A tyrosine on a β-strand, with a lysine lying beside it, was the most distinctive residue of the site considered here, on an AbrB family transcriptional regulator from Thermoprotei. The rest of the site comprised neighbouring strand residues, the start of a helix, and loops rich in polar side chains. The binder was a helical miniprotein of 65 residues.

Target sequence: MYNLDMASGISRVRRVRRSMVITKLPYVTKIYINYQVLIPASLVKALNIENVWYADITIEYFGQEITLERVKLLRTRNTASRQFTIPKEVREKYGIKPLDEIKIKAIVPVE

Starting binder sequence: DVEKRMLKAIKDYIKEKGYNKEESKEMMLIGESLIPMAQDMAIADNLSDDEQFDAFLEFLDQLDQ

A model of the two together, with the target as the first chain:
Amino acid sequence: MYNLDMASGISRVRRVRRSMVITKLPYVTKIYINYQVLIPASLVKALNIENVWYADITIEYFGQEITLERVKLLRTRNTASRQFTIPKEVREKYGIKPLDEIKIKAIVPVE
Amino acid sequence: DVEKRMLKAIKDYIKEKGYNKEESKEMMLIGESLIPMAQDMAIADNLSDDEQFDAFLEFLDQLDQ
């Protein structure tokens, strides 16, 4: 049994660009000038954290693993994206600068 | 275009807050540096220009926090 139509070249069917959909940790991103970090909407949804206000966030910065305790997940209307700010004590302790790369390794909801 | 709208919004924000001349210069630089954040969010989340602009306005409002 065979289907000749399968050889007809419908292969142009939607190749979703996987680099455009971020659904897993770790997630490599950058720190903006205001010391904020974006968590894209696709990742927020994949982690099921849309209803989370505070989290412990583990990052890697130049090979150092740092846990940010009970940071607020800031909301933006019209999207499920979240932002968090690197606390002043942490950025001073580790010399964290805007525009540097970080790797988000874990986001753990807290109260 | 949405970038021009964001630049105007920074100027309106500065005027509304009543910053002095030196403060206004600093706030203009800070506001301008938030534009890439709105652009990156729009790309990542597939936001329209209006949605990007709304996000940018929220970033400006956060500066009061």
């Amino acid at each position: 049994m065979y289907n000749l139509d399968m050889a007809s070249g419908i292969s142009r069917v939607r190749r979703v660009r996987r680099s455009m959909v971020i659904t897993k940790l770790p997630y490599v991103t950058k720190i903006y000038i205001n010391y904020q970090v974006l968590i894209p909407a696709s990742l927020v949804k994949a982690l099921n954290i849309e209803n989370v206000w505070y989290a412990d966030i583990t990052i890697e910065y130049f090979g150092q693993e740092i846990t940010l305790e009970r940071v607020k997940l800031l909301r933006t209307r019209n999207t499920a994206s979240r932002q968090f700010t690197i606390p002043k004590e942490v950025r001073e302790k580790y010399g964290i600068k805007p525009l540097d790369e970080i790797k988000i390794k874990a986001i753990v909801p807290v109260e | 275009d949405v970038e021009k709208r964001m630049l105007k919004a920074i100027k309106d924000y500065i005027k509304e807050k009543g910053y002095n001349k030196e403060e206004s210069k600093e706030m203009m630089l800070i506001g301008e540096s938030l534009i890439p954040m709105a652009q990156d969010m729009a790309i990542a989340d597939n936001l329209s220009d209006d949605e990007q602009f709304d996000a940018f306005l929220e970033f400006l409002d956060q500066l009061d926090q």

In the starting design, the binder's second helix lay across the target's strands. Binder M37 rested among target Y32, Q36, L38 and Q83, binder D40 engaged the tyrosine and lysine (Y32 and K30), and binder D45 reached target A41, T79 and S81. From the third helix, E51 and E58 met the target loop spanning T76 to N78.

Each step mutated the best design so far, called the parent, and was compared with it. All structures and effects on binding described here were predicted by computation, and none was measured.

## Step 1: A44L

The mutation A44L was predicted to be helpful, and the variant became the parent. Alanine at this position in the second helix had only grazed target P40, whereas leucine settled against it. A proline ring offers a nonpolar surface, and the longer aliphatic side chain probably helped by covering more of it.

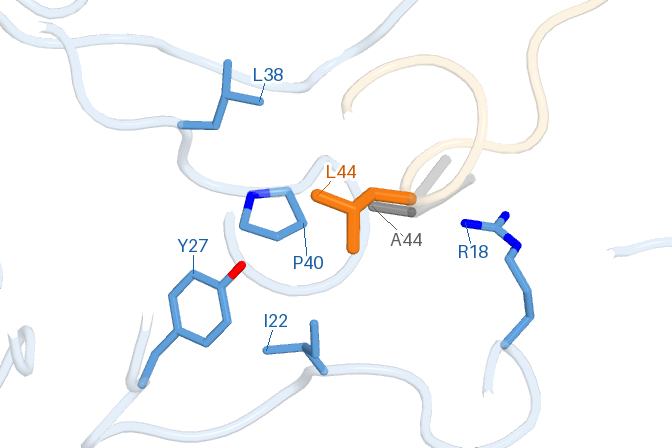
Close-up of A44L, with the old side chain in gray, the new one in orange, and target residues, including I22, L38 and P40, in blue. Only one of the repeated predictions is pictured each time, with dashes for its possible hydrogen bonds; the text goes by what most predictions agree on, which may be fewer bonds.

## Step 2: D45S

With D45S, computed binding went down sharply, and the parent was kept. The aspartate, at the end of the second helix, had fitted against target A41 and T79 while hydrogen bonding to the A41 backbone and to T79 and S81. The serine variant could not be placed reliably on the target, so its contacts were unknown. A short, neutral hydroxyl presumably could not span the groups that the carboxylate had linked.

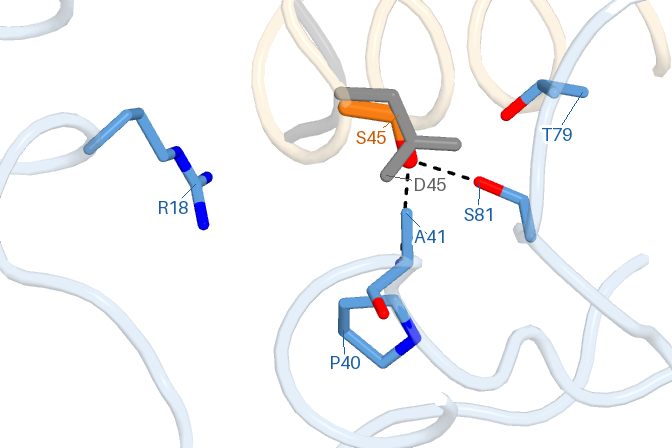
Close-up of D45S with target R18, P40, A41, T79 and S81.

## Step 3: D45Y

D45Y, at the same position, came out far behind in the prediction and was discarded. Again no dependable bound arrangement emerged to compare with the aspartate's hydrogen bonds to target A41, T79 and S81. Since both a smaller and a larger hydroxyl-bearing residue fared badly, this spot appeared to need the charge and geometry of a compact carboxylate.

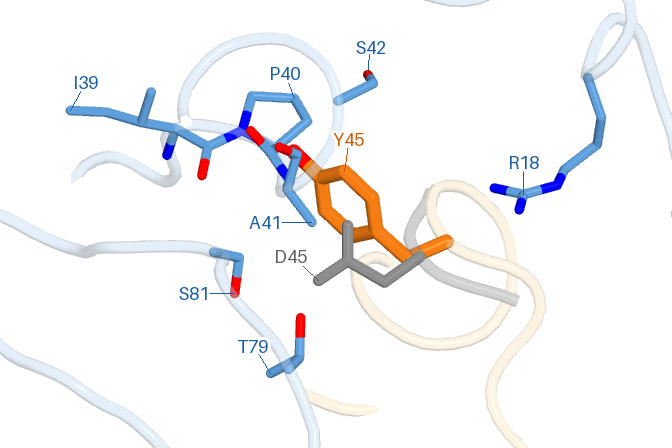
The D45Y variant laid onto the parent's pose, with target residues including P40, A41, T79 and S81.

## Step 4: I43K/D54E

The predicted effect of I43K/D54E was positive, and both mutations were carried forward. Position 43, in the second helix, had no lasting contact with the target as either isoleucine or lysine. In the third helix, D54 had only brushed target N78, while glutamate, longer by one methylene, formed a hydrogen bond to it. That reach was a plausible source of the gain, although lysine may also have suited the binder's surface better, and the two mutations were not tested apart.

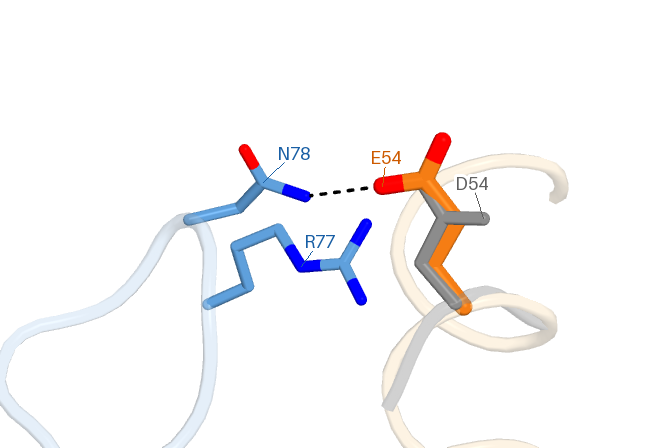
Close-up of D54E with target R77 and N78.

## Step 5: F59M/L63N

Computed binding went up with F59M/L63N, and this third-helix pair joined the parent. Methionine at 59 touched target T76 and Q83 lightly, much as phenylalanine had. L63 had made no persistent contact, but asparagine hydrogen bonded to target Q36, a natural partner because both amides can donate and accept.

Other contacts shifted as well. Binder Q62 gave up its own bond to target Q36, binder M41 traded target T76 for T79, binder L47 also met T79, and binder E51 gained a backbone hydrogen bond with target N78. The benefit could not be assigned to either mutation alone.

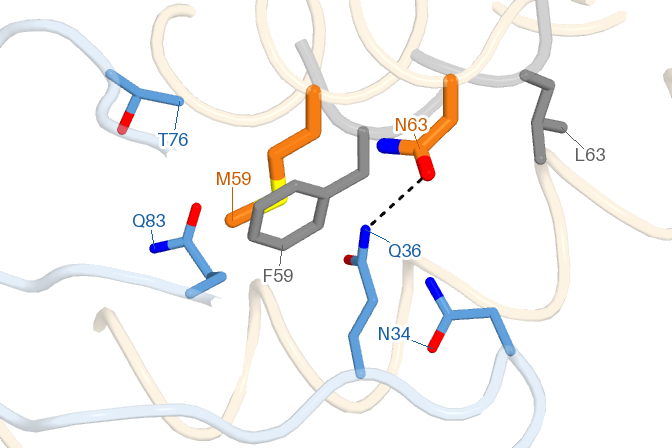
Close-up of F59M/L63N with target N34, Q36, T76 and Q83.

## Step 6: E26K/P36D

The E26K/P36D variant was more likely to bind, by the model, and replaced the parent. Both positions lay in the second helix, where residue 26 engaged the target neither before nor after. Binder P36 had merely skimmed target Y32, whereas aspartate lay against that tyrosine and formed a salt bridge with target K30, already the partner of binder D40.

One turn away, binder S33 gained hydrogen bonds to the backbone of target I33 and N34 and to the N34 side chain. The contacts with target T79 and N78 acquired in the previous step were lost. Charge pairing may have contributed to the gain, as may removing a proline from within a helix, but a share for E26K could not be excluded.

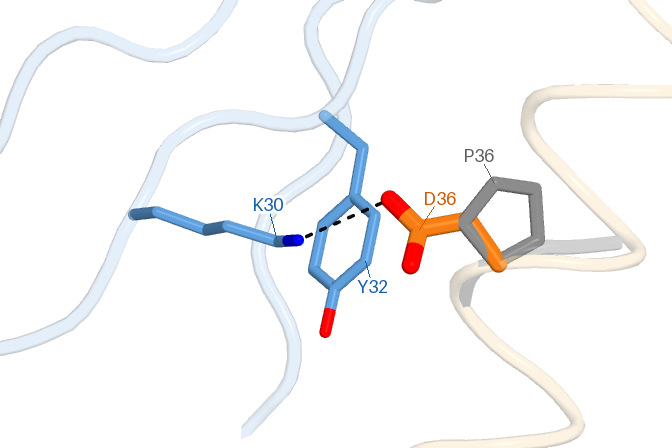
Close-up of P36D with target K30 and Y32.

## Step 7: L29I/N46G

L29I/N46G left computed binding about where it was and was not adopted. Isoleucine at 29, in the second helix, made a glancing contact with target I33 that leucine had lacked. Position 46, in the loop between the second and third helices, had no regular target partner in either form. Binder D40 lost its close fit against target Y32, but these changes had no evident net effect.

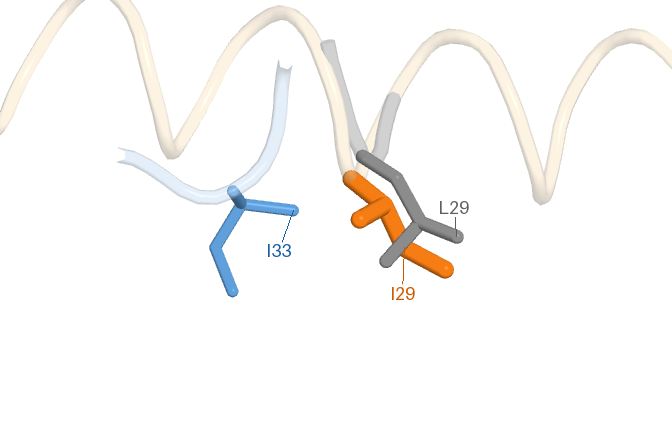
Close-up of L29I with target I33.

## Step 8: Q39T/D61E

The pair Q39T/D61E was predicted to be harmless but no improvement, so the parent stood. Neither position 39 in the second helix nor position 61 in the third held a stable contact with the target, before or after mutation, which probably explained the tolerance. Binder M41 regained its contact with target T79 without apparent benefit.

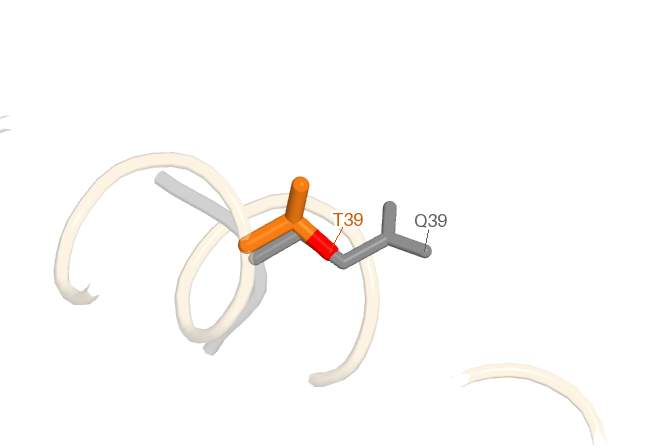
Close-up of Q39T, with no target residue near enough to be drawn.

## Step 9: L34V/N46G

L34V/N46G came out level with the parent in the prediction and was set aside. Binder L34, in the second helix, had lightly touched target N34 and Q36, and the shorter valine reached only N34. Glycine at 46 again stayed out of the interface. New contacts joined binder M41, M59 and N63 to target T79, Q83 and N34, respectively, showing that added contacts need not improve a prediction.

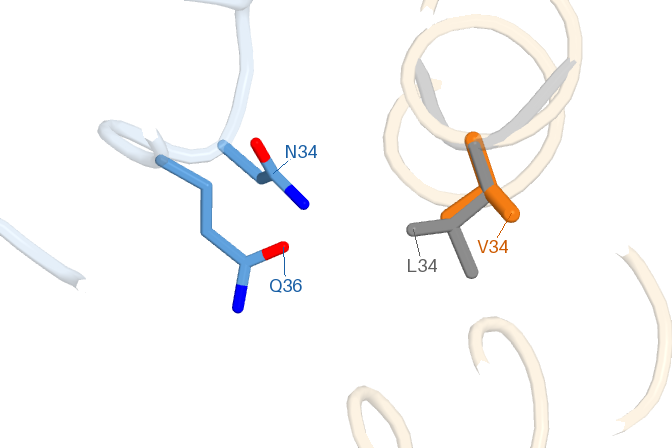
Close-up of L34V with target N34 and Q36.

## Step 10: N46G/D50E

The predicted effect of N46G/D50E was neutral, and neither mutation was retained. Loop position 46 and third-helix position 50 lacked consistent target contacts in both designs. Glycine adds backbone freedom and glutamate lengthens an acid without altering its charge, and neither change seemed to matter here.

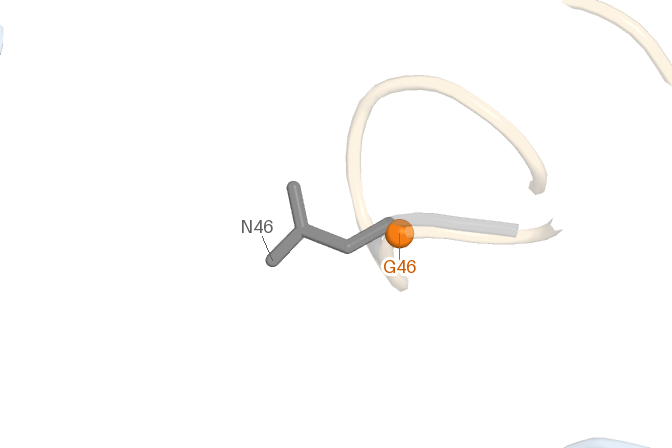
Close-up of N46G, with no target residue within drawing range.

## Step 11: L34V/D50E

With L34V/D50E, computed binding was essentially unchanged, as was the parent. Valine again kept a faint contact with target N34 and lost the one with Q36, while binder E50 found no partner. Binder M41 settled against target T79 and S81, and binder M59 against target Q83, to no predicted advantage.

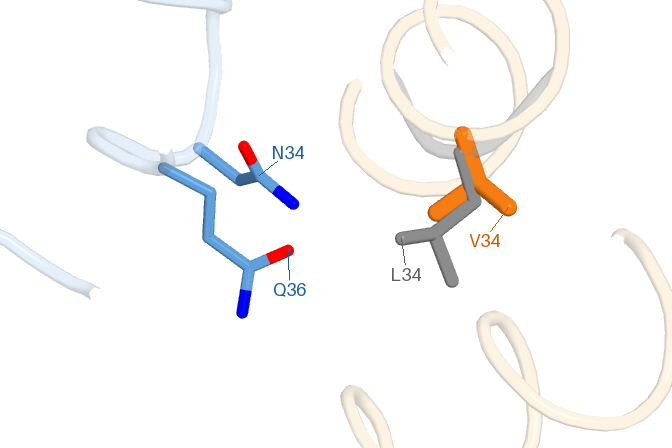
The L34V mutation beside target N34 and Q36.

## Step 12: Y13F

Y13F made the design neither more nor less likely to bind, by the model, and was not kept. The position lay in the first helix, and neither aromatic residue maintained contact with the target. The tyrosine hydroxyl therefore appeared dispensable.

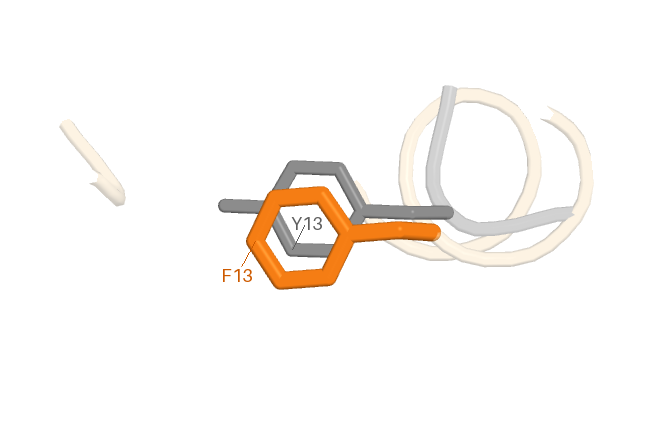
Close-up of Y13F, with no target residue close enough to show.

## Step 13: D40I

D40I was predicted to be very harmful and was rejected. In the second helix, the aspartate had formed a salt bridge with target K30 and had both hydrogen bonded to and rested against target Y32. Isoleucine, with no charge or polar group, made only marginal contact with target Y32 and L38.

Binder S33 also lost its hold on target N34. New contacts from binder M41, L44 and N63 to target S81, I22 and N34, respectively, did not compensate. Because binder D36 was still present, the result suggested that a nearby acid could not substitute for one positioned to bond with both the lysine and the tyrosine.

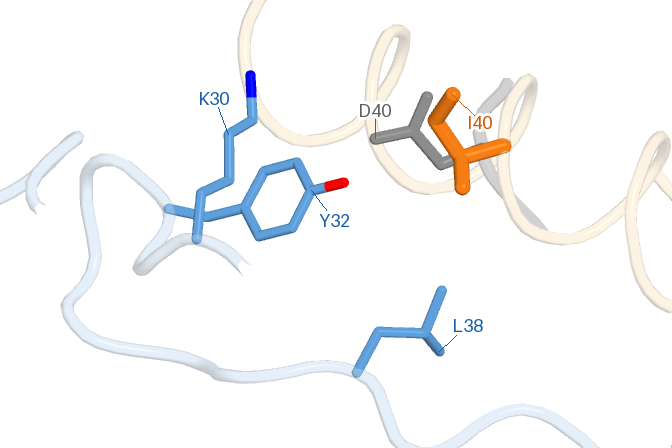
Close-up of D40I with target K30, Y32 and L38.

## Step 14: L34V

On its own, L34V had no appreciable predicted effect, and leucine was retained. As before, valine grazed target N34 but no longer Q36, while binder M41 gained target T79 and S81 and binder M59 gained target Q83. Together with the paired variants, this indicated a peripheral position that accepted either aliphatic residue.

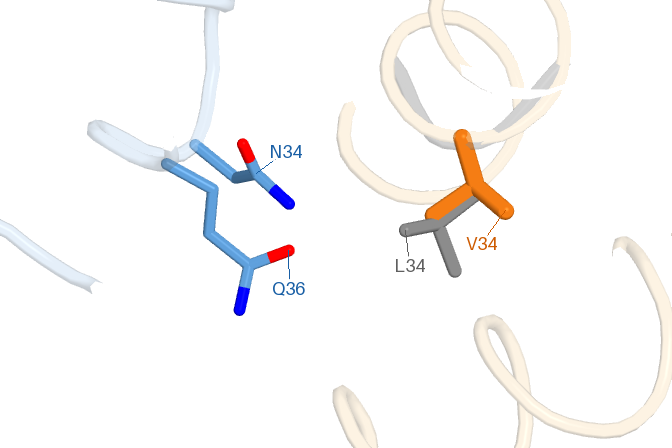
Close-up of the single mutation L34V with target N34 and Q36.

## Step 15: K4E

Computed binding held steady with K4E, which was not carried forward. Neither residue at this first-helix position had a sustained contact with the target. Even a charge reversal was tolerated, probably because it lay outside the interface.

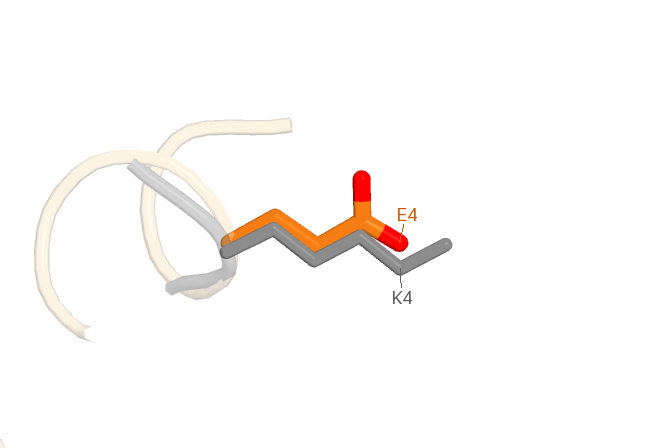
Close-up of K4E, with no target residue near enough to appear.

## Step 16: E54Q/A55S

E54Q/A55S finished about even with the parent in the prediction and was not adopted. In the third helix, glutamine at 54 lost the glutamate's hydrogen bond to target N78 and only brushed R77 and N78. Serine at 55 fitted against target T76 and hydrogen bonded to it, where alanine had scarcely reached. The loss and the gain may have cancelled, or both may have been minor.

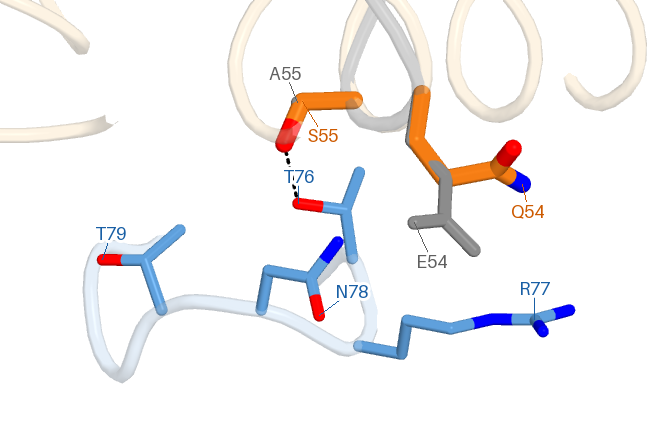
Close-up of E54Q/A55S with target T76, R77, N78 and T79.

## The final design and what the predictions favored

The best design was the parent established in step 6, which carried E26K/P36D/I43K/A44L/D54E/F59M/L63N and came out far ahead of the starting design in the prediction.

Final binder sequence: DVEKRMLKAIKDYIKEKGYNKEESKKMMLIGESLIDMAQDMAKLDNLSDDEQFEAFLEMLDQNDQ

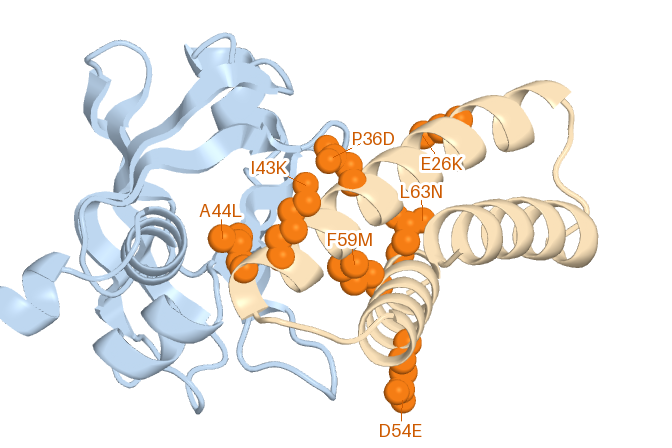
The whole final complex, with the target in pale blue, the binder in pale orange, and side chains that differ from the start as orange spheres.

The final interface was modelled with confidence, and the predictions most clearly favored two aspartates on the binder's second helix. D40 engaged target K30 and Y32, and D45 linked the target's A41 backbone with T79 and S81. Between and beside them, nonpolar binder residues covered the target, with M37 over Y32, Q36, L38 and Q83, M41 on L38, and L44 on P40. Leucine at 44 was the only gain traced to a single mutation, and the roles of those methionines were inferred from contacts alone. Earlier in the helix, the favored design had an acid in place of proline at 36, facing target K30, and a serine at 33 bonded to the target's I33–N34 turn.

On the third helix, the favored design presented glutamates to the target's polar loop, with binder E51 and E54 at N78, and binder E58 lying against T76 and forming a salt bridge with R77. Binder Q62 bonded to the backbone of target R75. The bond from binder N63 to target Q36 was not among the final contacts, so its importance remained uncertain.

Mutations at binder positions 4, 13, 29, 34, 39, 46, 50 and 61, all peripheral to or outside the interface, made little predicted difference. What the predictions disfavored was replacing either anchoring aspartate, whether with a nonpolar side chain at 40 or with a small or bulky neutral one at 45.